# Fitting a minibinder to a Methylococcaceae methyltransferase

The binder covers a patch of a Methylococcaceae methyltransferase where a helix lies beside several strands and a loop. This surface mixes aliphatic and aromatic side chains with charged groups and accessible backbone. The 66-residue minibinder meets it with its first two helices.

Target sequence: MLHTDILVLLYHFAKHSKGAVLEIGSYLGGATVAMGYGIIDSAQSTPFVTIEPGGSYPHHPWLPTYDILTDLKSNLKKWQIDAYVSLESGNSRDEAVVNSVKQKFENKGIGLLCIDADGEINEDFTIYSHLLNPGAYLVVDDYFCGELKAVPTRNAIDALVDNKKIECLGIYGWGTWVGRVLSN

Starting binder sequence: SDEKELRKLYVGIKKLGLDIAKFGDKEILEVMRSSTKNMIRRNSDNKKLVDKFVSLVDDKFDELLK

All structures and outcomes here are computed predictions, unconfirmed by experiment. Each trial makes one or more replacements in the template, meaning the best design so far, and is compared with it.

## Trial 1

Q: How should the E27F variant rank against the template in binding the target?

A: Far above it, by prediction. Glu27, in binder helix 2, has no stable contact with the target, whereas Phe27 rests against target Val8. Covering that hydrophobic side chain with a ring probably explains the gain. E27F enters the template.

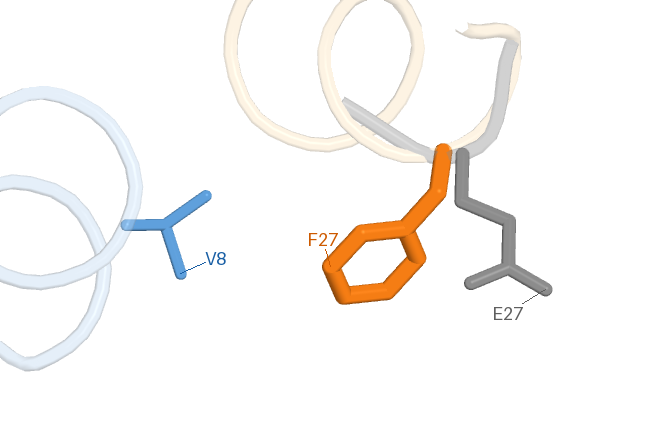
E27F beside target Val8, with the old side chain in gray, the new one in orange and the target residue in blue. Only one of the repeated predictions is pictured each time, with dashes for its possible hydrogen bonds; a bond that most other predictions lack is treated as absent in the text.

## Trial 2

Q: Suppose K8M were present. Would the design be a poorer binder?

A: Yes, it is predicted to be poorer. Lys8, in binder helix 1, has no consistent partner, and methionine only grazes target Ile171. The replacement may give up a useful charge while burying little in return. Lys8 stays.

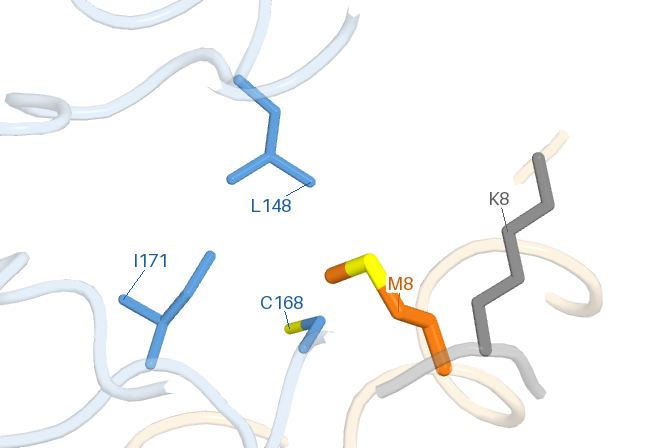
K8M with target Leu148, Cys168 and Ile171.

## Trial 3

Q: Does L16I help, hurt or make no difference?

A: It hurts predicted binding. Leu16, in binder helix 1, nestles among target Phe13, Tyr137, Leu169 and Tyr172. Isoleucine keeps only Leu169, suggesting that branching nearer the backbone suits this site poorly. New contacts elsewhere, with target Tyr143 and Phe144, do not compensate, and Leu16 stays.

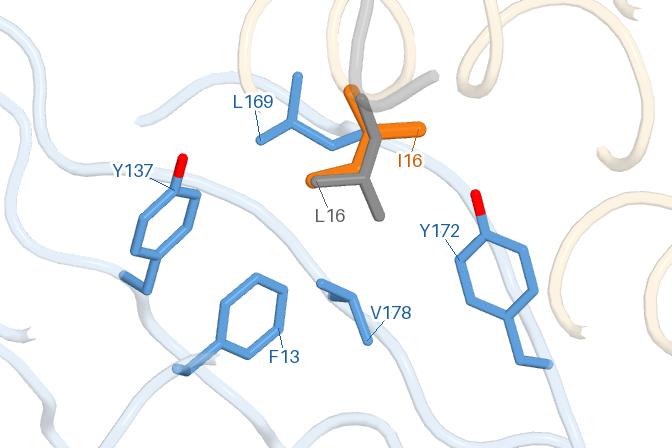
L16I with target Phe13, Tyr137, Leu169 and Tyr172.

## Trial 4

Q: Is the S35A variant predicted to bind more strongly?

A: No, it is predicted to bind far more weakly. Ser35, in binder helix 2, hydrogen-bonds to target Asp5 and the Gly173 backbone, and touches target Tyr172. Alanine still touches Asp5 but makes neither bond, so the missing hydroxyl is the likely cause. Ser35 stays.

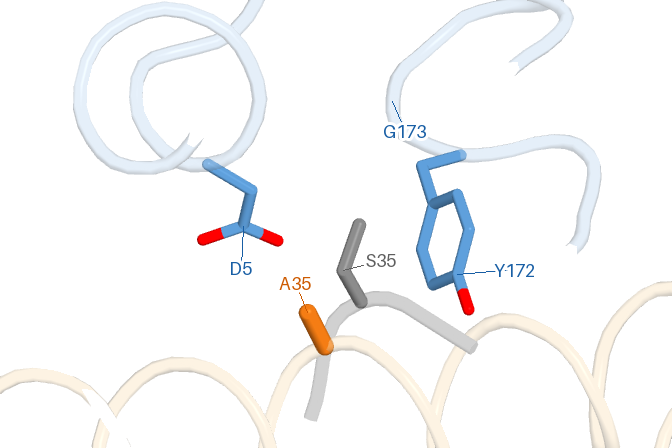
S35A with target Asp5, Tyr172 and Gly173.

## Trial 5

Q: Where should M32Q rank relative to the template?

A: Far below it in predicted binding. Met32, in binder helix 2, lies against target Tyr172. Glutamine keeps that contact and adds a hydrogen bond to it. The bond probably cannot repay the cost of taking an amide out of water into a hydrophobic site. Met32 stays.

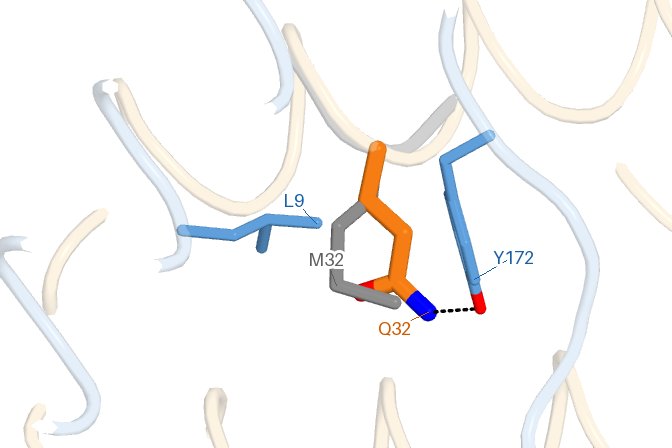
M32Q with target Leu9 and Tyr172.

## Trial 6

Q: Suppose I20A+S35V were present. Would binding be poorer?

A: Yes, far poorer by prediction. In the template, binder Ile20 in helix 1 touches target His12, while binder Ser35 links target Asp5 and Gly173. The variant cannot be placed reliably, so its contacts are unknown. Alanine's shorter reach and valine's lack of a hydroxyl could both matter. Neither is kept.

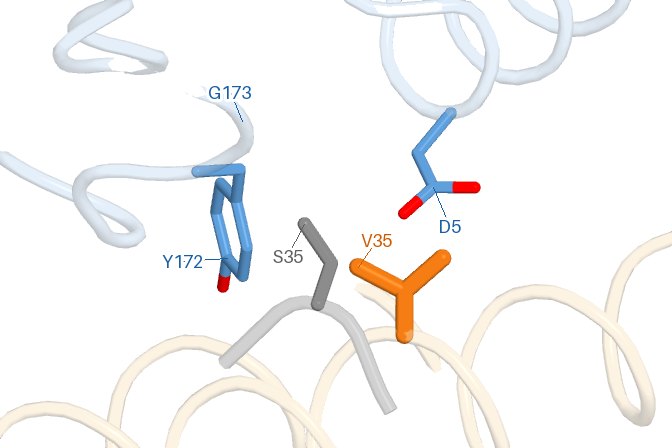
S35V with target Asp5, Tyr172 and Gly173.

## Trial 7

Q: Rate V31F+M39I: helpful, harmful or neutral?

A: Very harmful to predicted binding. In binder helix 2, Val31 meets target Asp5 and Val8, and Met39 reaches target Phe144, Ile171, Tyr172 and Gly175. No dependable arrangement emerges for the variant. The ring might crowd the interface, or isoleucine might lack methionine's flexible reach. The template is unchanged.

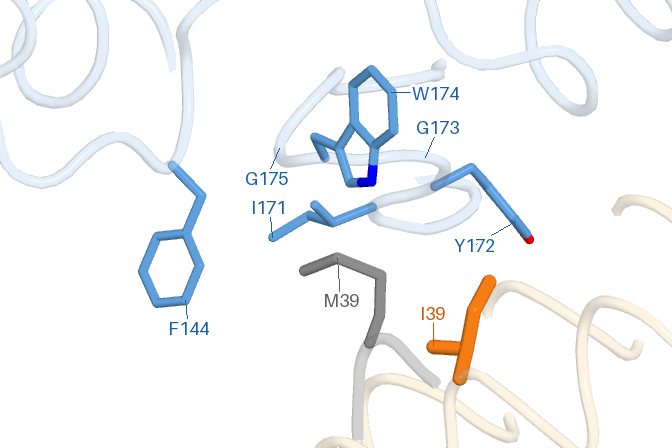
M39I with target Phe144, Ile171, Tyr172 and Gly175.

## Trial 8

Q: Is F27A expected to strengthen binding?

A: No, it is expected to weaken it. Binder Phe27 covers target Val8, while alanine makes no lasting contact. This supports the inference that the ring itself contributes, beyond simply removing the original glutamate. Phe27 stays.

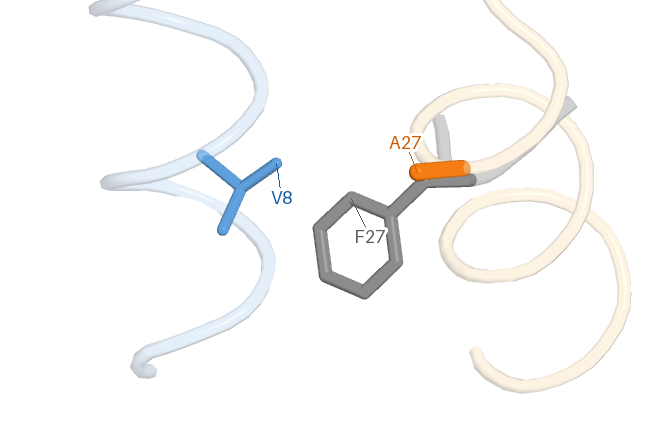
F27A with target Val8.

## Trial 9

Q: How should S35Q+R42G rank against the template?

A: Far below it, as computed. Binder Ser35 and Arg42, both in helix 2, hydrogen-bond to the backbone of target Gly173. The variant's placement is too uncertain to assign contacts. Glutamine may be too long for serine's site, while glycine removes arginine's side chain and can destabilize a helix. Both replacements are dropped.

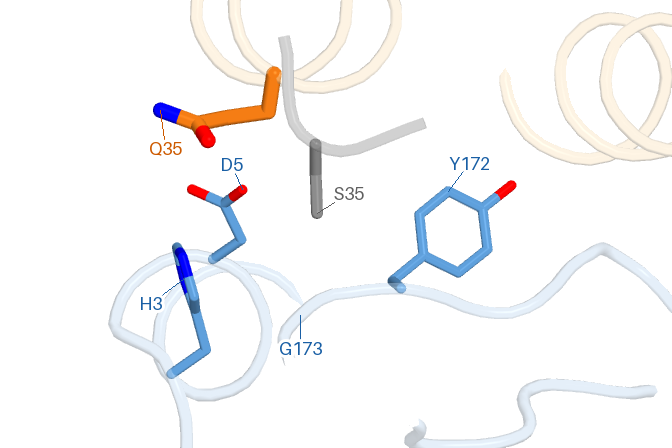
S35Q with target His3, Asp5, Tyr172 and Gly173.

## Trial 10

Q: Suppose F23Y+I28V were present. Would this be a poorer binder?

A: No, it is predicted to be a better one. Tyr23, in binder helix 1, lies against target His12 and His16 just as phenylalanine does. Val28, in binder helix 2, retains isoleucine's contact with His12. These contacts do not explain the gain, and neither replacement can be credited alone. Both enter the template.

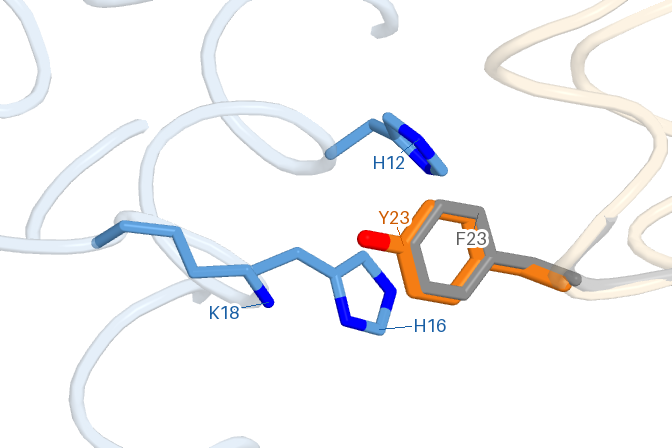
F23Y with target His12, His16 and Lys18.

## Trial 11

Q: Does L9P+F27N help, hurt or make no difference?

A: It hurts predicted binding. In binder helix 1, Pro9 keeps leucine's contact with target Ile171 but loses target Gly170. Binder Asn27 no longer covers target Val8. Helix strain from proline or lost hydrophobic contact could be responsible, despite new polar contacts from binder Lys8 and Asp25. The template stands.

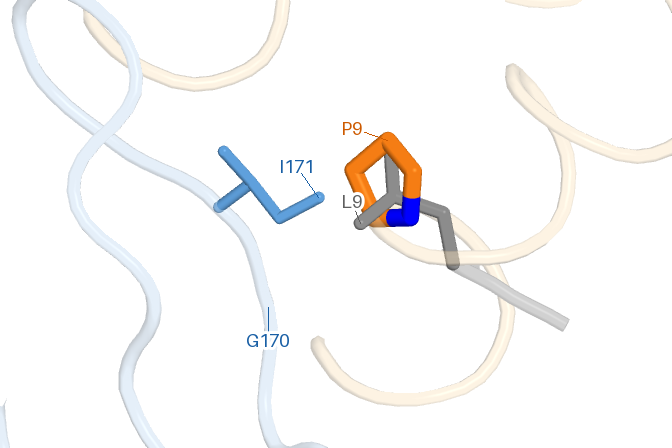
L9P with target Gly170 and Ile171.

## Trial 12

Q: Is the V31T variant predicted to bind more strongly?

A: No, it appears comparable. Threonine resembles valine in shape, and at binder position 31 both touch target Asp5 and Val8. A site between a charged and a hydrophobic residue seems to tolerate either chemistry. Val31 stays.

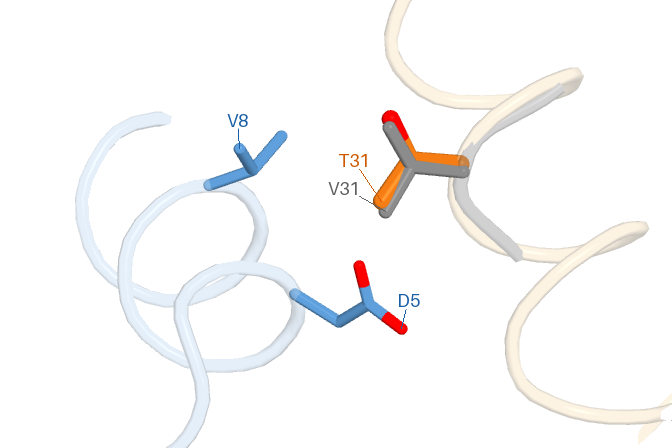
V31T with target Asp5 and Val8.

## Trial 13

Q: Where should L16F+T36I rank relative to the template?

A: Far below it in predicted binding. Binder Phe16 keeps target Phe13, Leu169 and Tyr172 and adds target Leu9 and Val178, but loses Tyr137. Ile36, in binder helix 2, touches target Tyr172 as threonine does. Binder Lys15 and Val28 lose packing contacts, so extra bulk from either replacement may disturb the fit. Neither is kept.

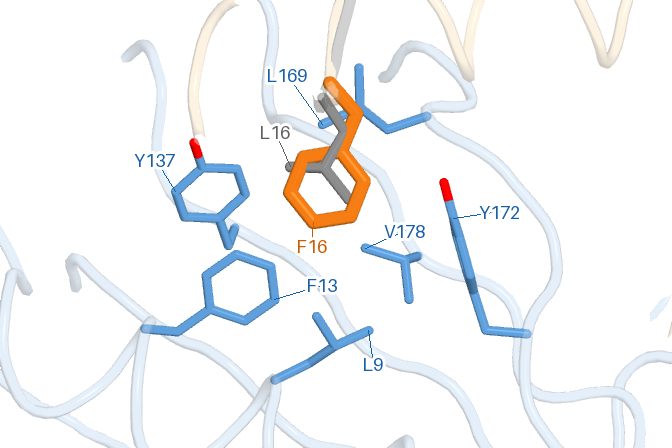
L16F with target Leu9, Phe13, Tyr137, Leu169, Tyr172 and Val178.

## Trial 14

Q: Suppose I20S were present. Would binding be poorer?

A: Yes, it is predicted to be far poorer. Binder Ile20 leans on target His12, whereas serine finds no regular partner. A small polar residue probably leaves a gap in the packing. Salt bridges appear elsewhere, though binder Lys8 also approaches the like-charged target Arg154. Ile20 stays.

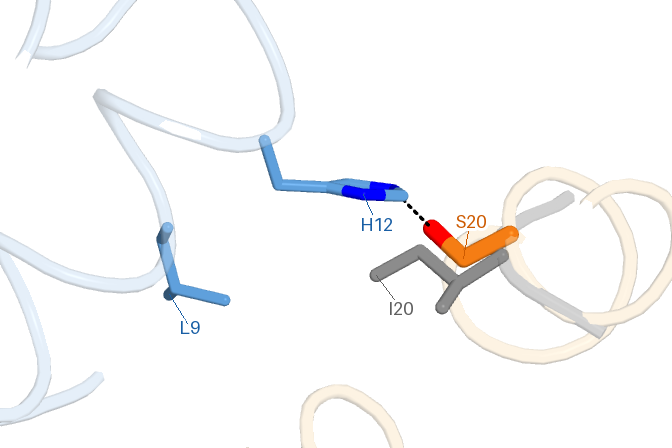
I20S with target Leu9 and His12.

## Trial 15

Q: Rate S35R+R42L: helpful, harmful or neutral?

A: Very harmful, by prediction. Binder Arg35 forms a salt bridge with target Asp5 but lacks serine's bond to the target Gly173 backbone. Binder Leu42 gives up arginine's contacts with target Gly173 and Trp174. Releasing this loop probably outweighs the new charge pair, although the two effects cannot be separated. Both replacements are dropped.

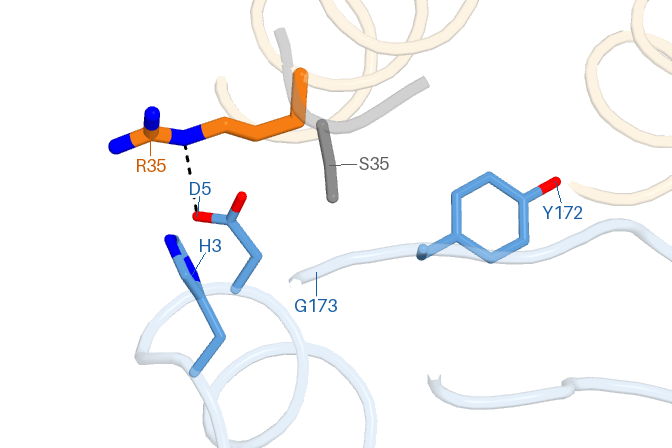
S35R with target His3, Asp5, Tyr172 and Gly173.

## Trial 16

Q: Is I13A expected to strengthen binding?

A: Yes, the variant is predicted to bind more strongly. At position 13 in binder helix 1, both residues only brush target Leu169, Gly170 and Tyr172. Elsewhere, binder Lys8 gains a salt bridge to target Asp158 and binder Met32 reaches target Leu9, while some other contacts disappear. A smaller side chain may let the helices settle differently, but the local contacts give no clear explanation. I13A enters the template.

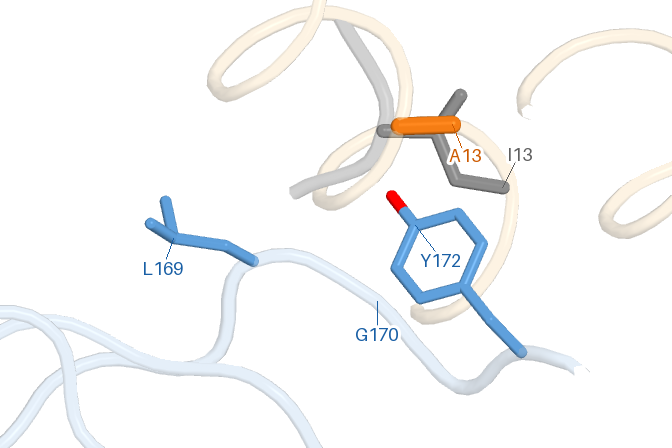
I13A with target Leu169, Gly170 and Tyr172.

## Trial 17

Q: How should A13E rank against the template?

A: Far below it, as computed. Binder Glu13 presses against target Tyr172, which alanine only skims. That closer contact probably comes at the price of putting a charge into a tight, largely nonpolar space. Ala13 stays.

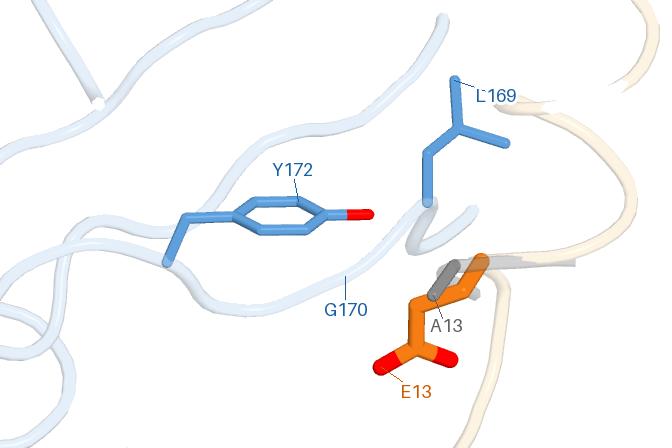
A13E with target Leu169, Gly170 and Tyr172.

## Trial 18

Q: Suppose Y23S+S35K were present. Would the design be a poorer binder?

A: Yes, a far poorer one by prediction. Binder Ser23 scarcely reaches target His12 and His16, which tyrosine covers. Binder Lys35 touches target Asp5 but loses serine's hydrogen bonds to it and to target Gly173. Either loss could contribute, and the template is unchanged.

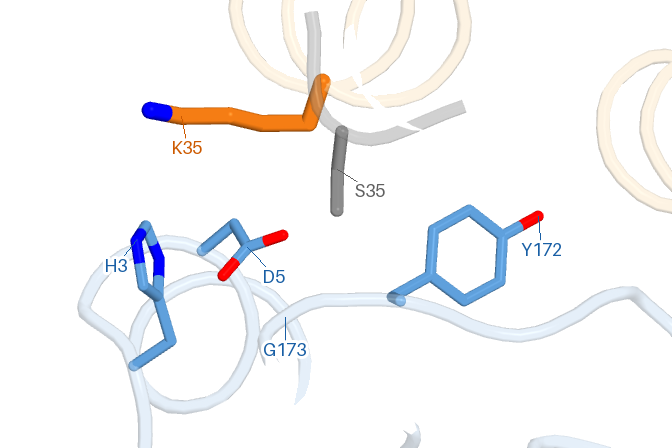
S35K with target His3, Asp5, Tyr172 and Gly173.

## What the target asks of a binder

The best design is the template from trial 16. It carries I13A+F23Y+E27F+I28V, has a confidently modelled interface, and is predicted to bind far better than the starting design.

Final binder sequence: SDEKELRKLYVGAKKLGLDIAKYGDKFVLEVMRSSTKNMIRRNSDNKKLVDKFVSLVDDKFDELLK

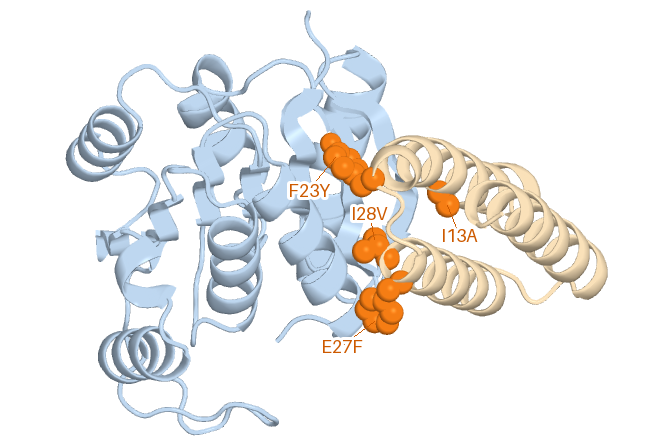
The final complex, with the target in pale blue, the binder in pale orange and the side chains that differ from the start as orange spheres.

Along the target helix, the predictions favor hydrophobic and aromatic cover: binder Phe27 over target Val8, binder Ile20 against target His12, and a ring at binder position 23 across target His12 and His16. The advantage of binder Tyr23 and Val28 is known only as a pair. Binder position 31 accepts valine or threonine.

Around target Leu169 and Tyr172, they favor a close nonpolar fit, with leucine at binder position 16, methionine at 32 and a small alanine at 13. Binder Leu9 and Met39 cover target Ile171, though neither is tested alone. Binder Lys8, Lys15 and Asp19 form salt bridges with target Asp158, Glu167 and Arg180, respectively. Of these three, only Lys8 is tested, and it fares better than methionine.

At the target loop, they favor binder Ser35, whose small hydroxyl-bearing side chain links target Asp5 to the Gly173 backbone. Binder Arg42 holds the same loop, although its contribution is never isolated.

The predictions argue against replacing binder Ser35, reshaping Leu16, shrinking Phe27, making positions 20 or 32 polar, or putting a negative charge at 13. On this surface, an added hydrogen bond or salt bridge does not appear to make up for a side chain that fits its surroundings poorly.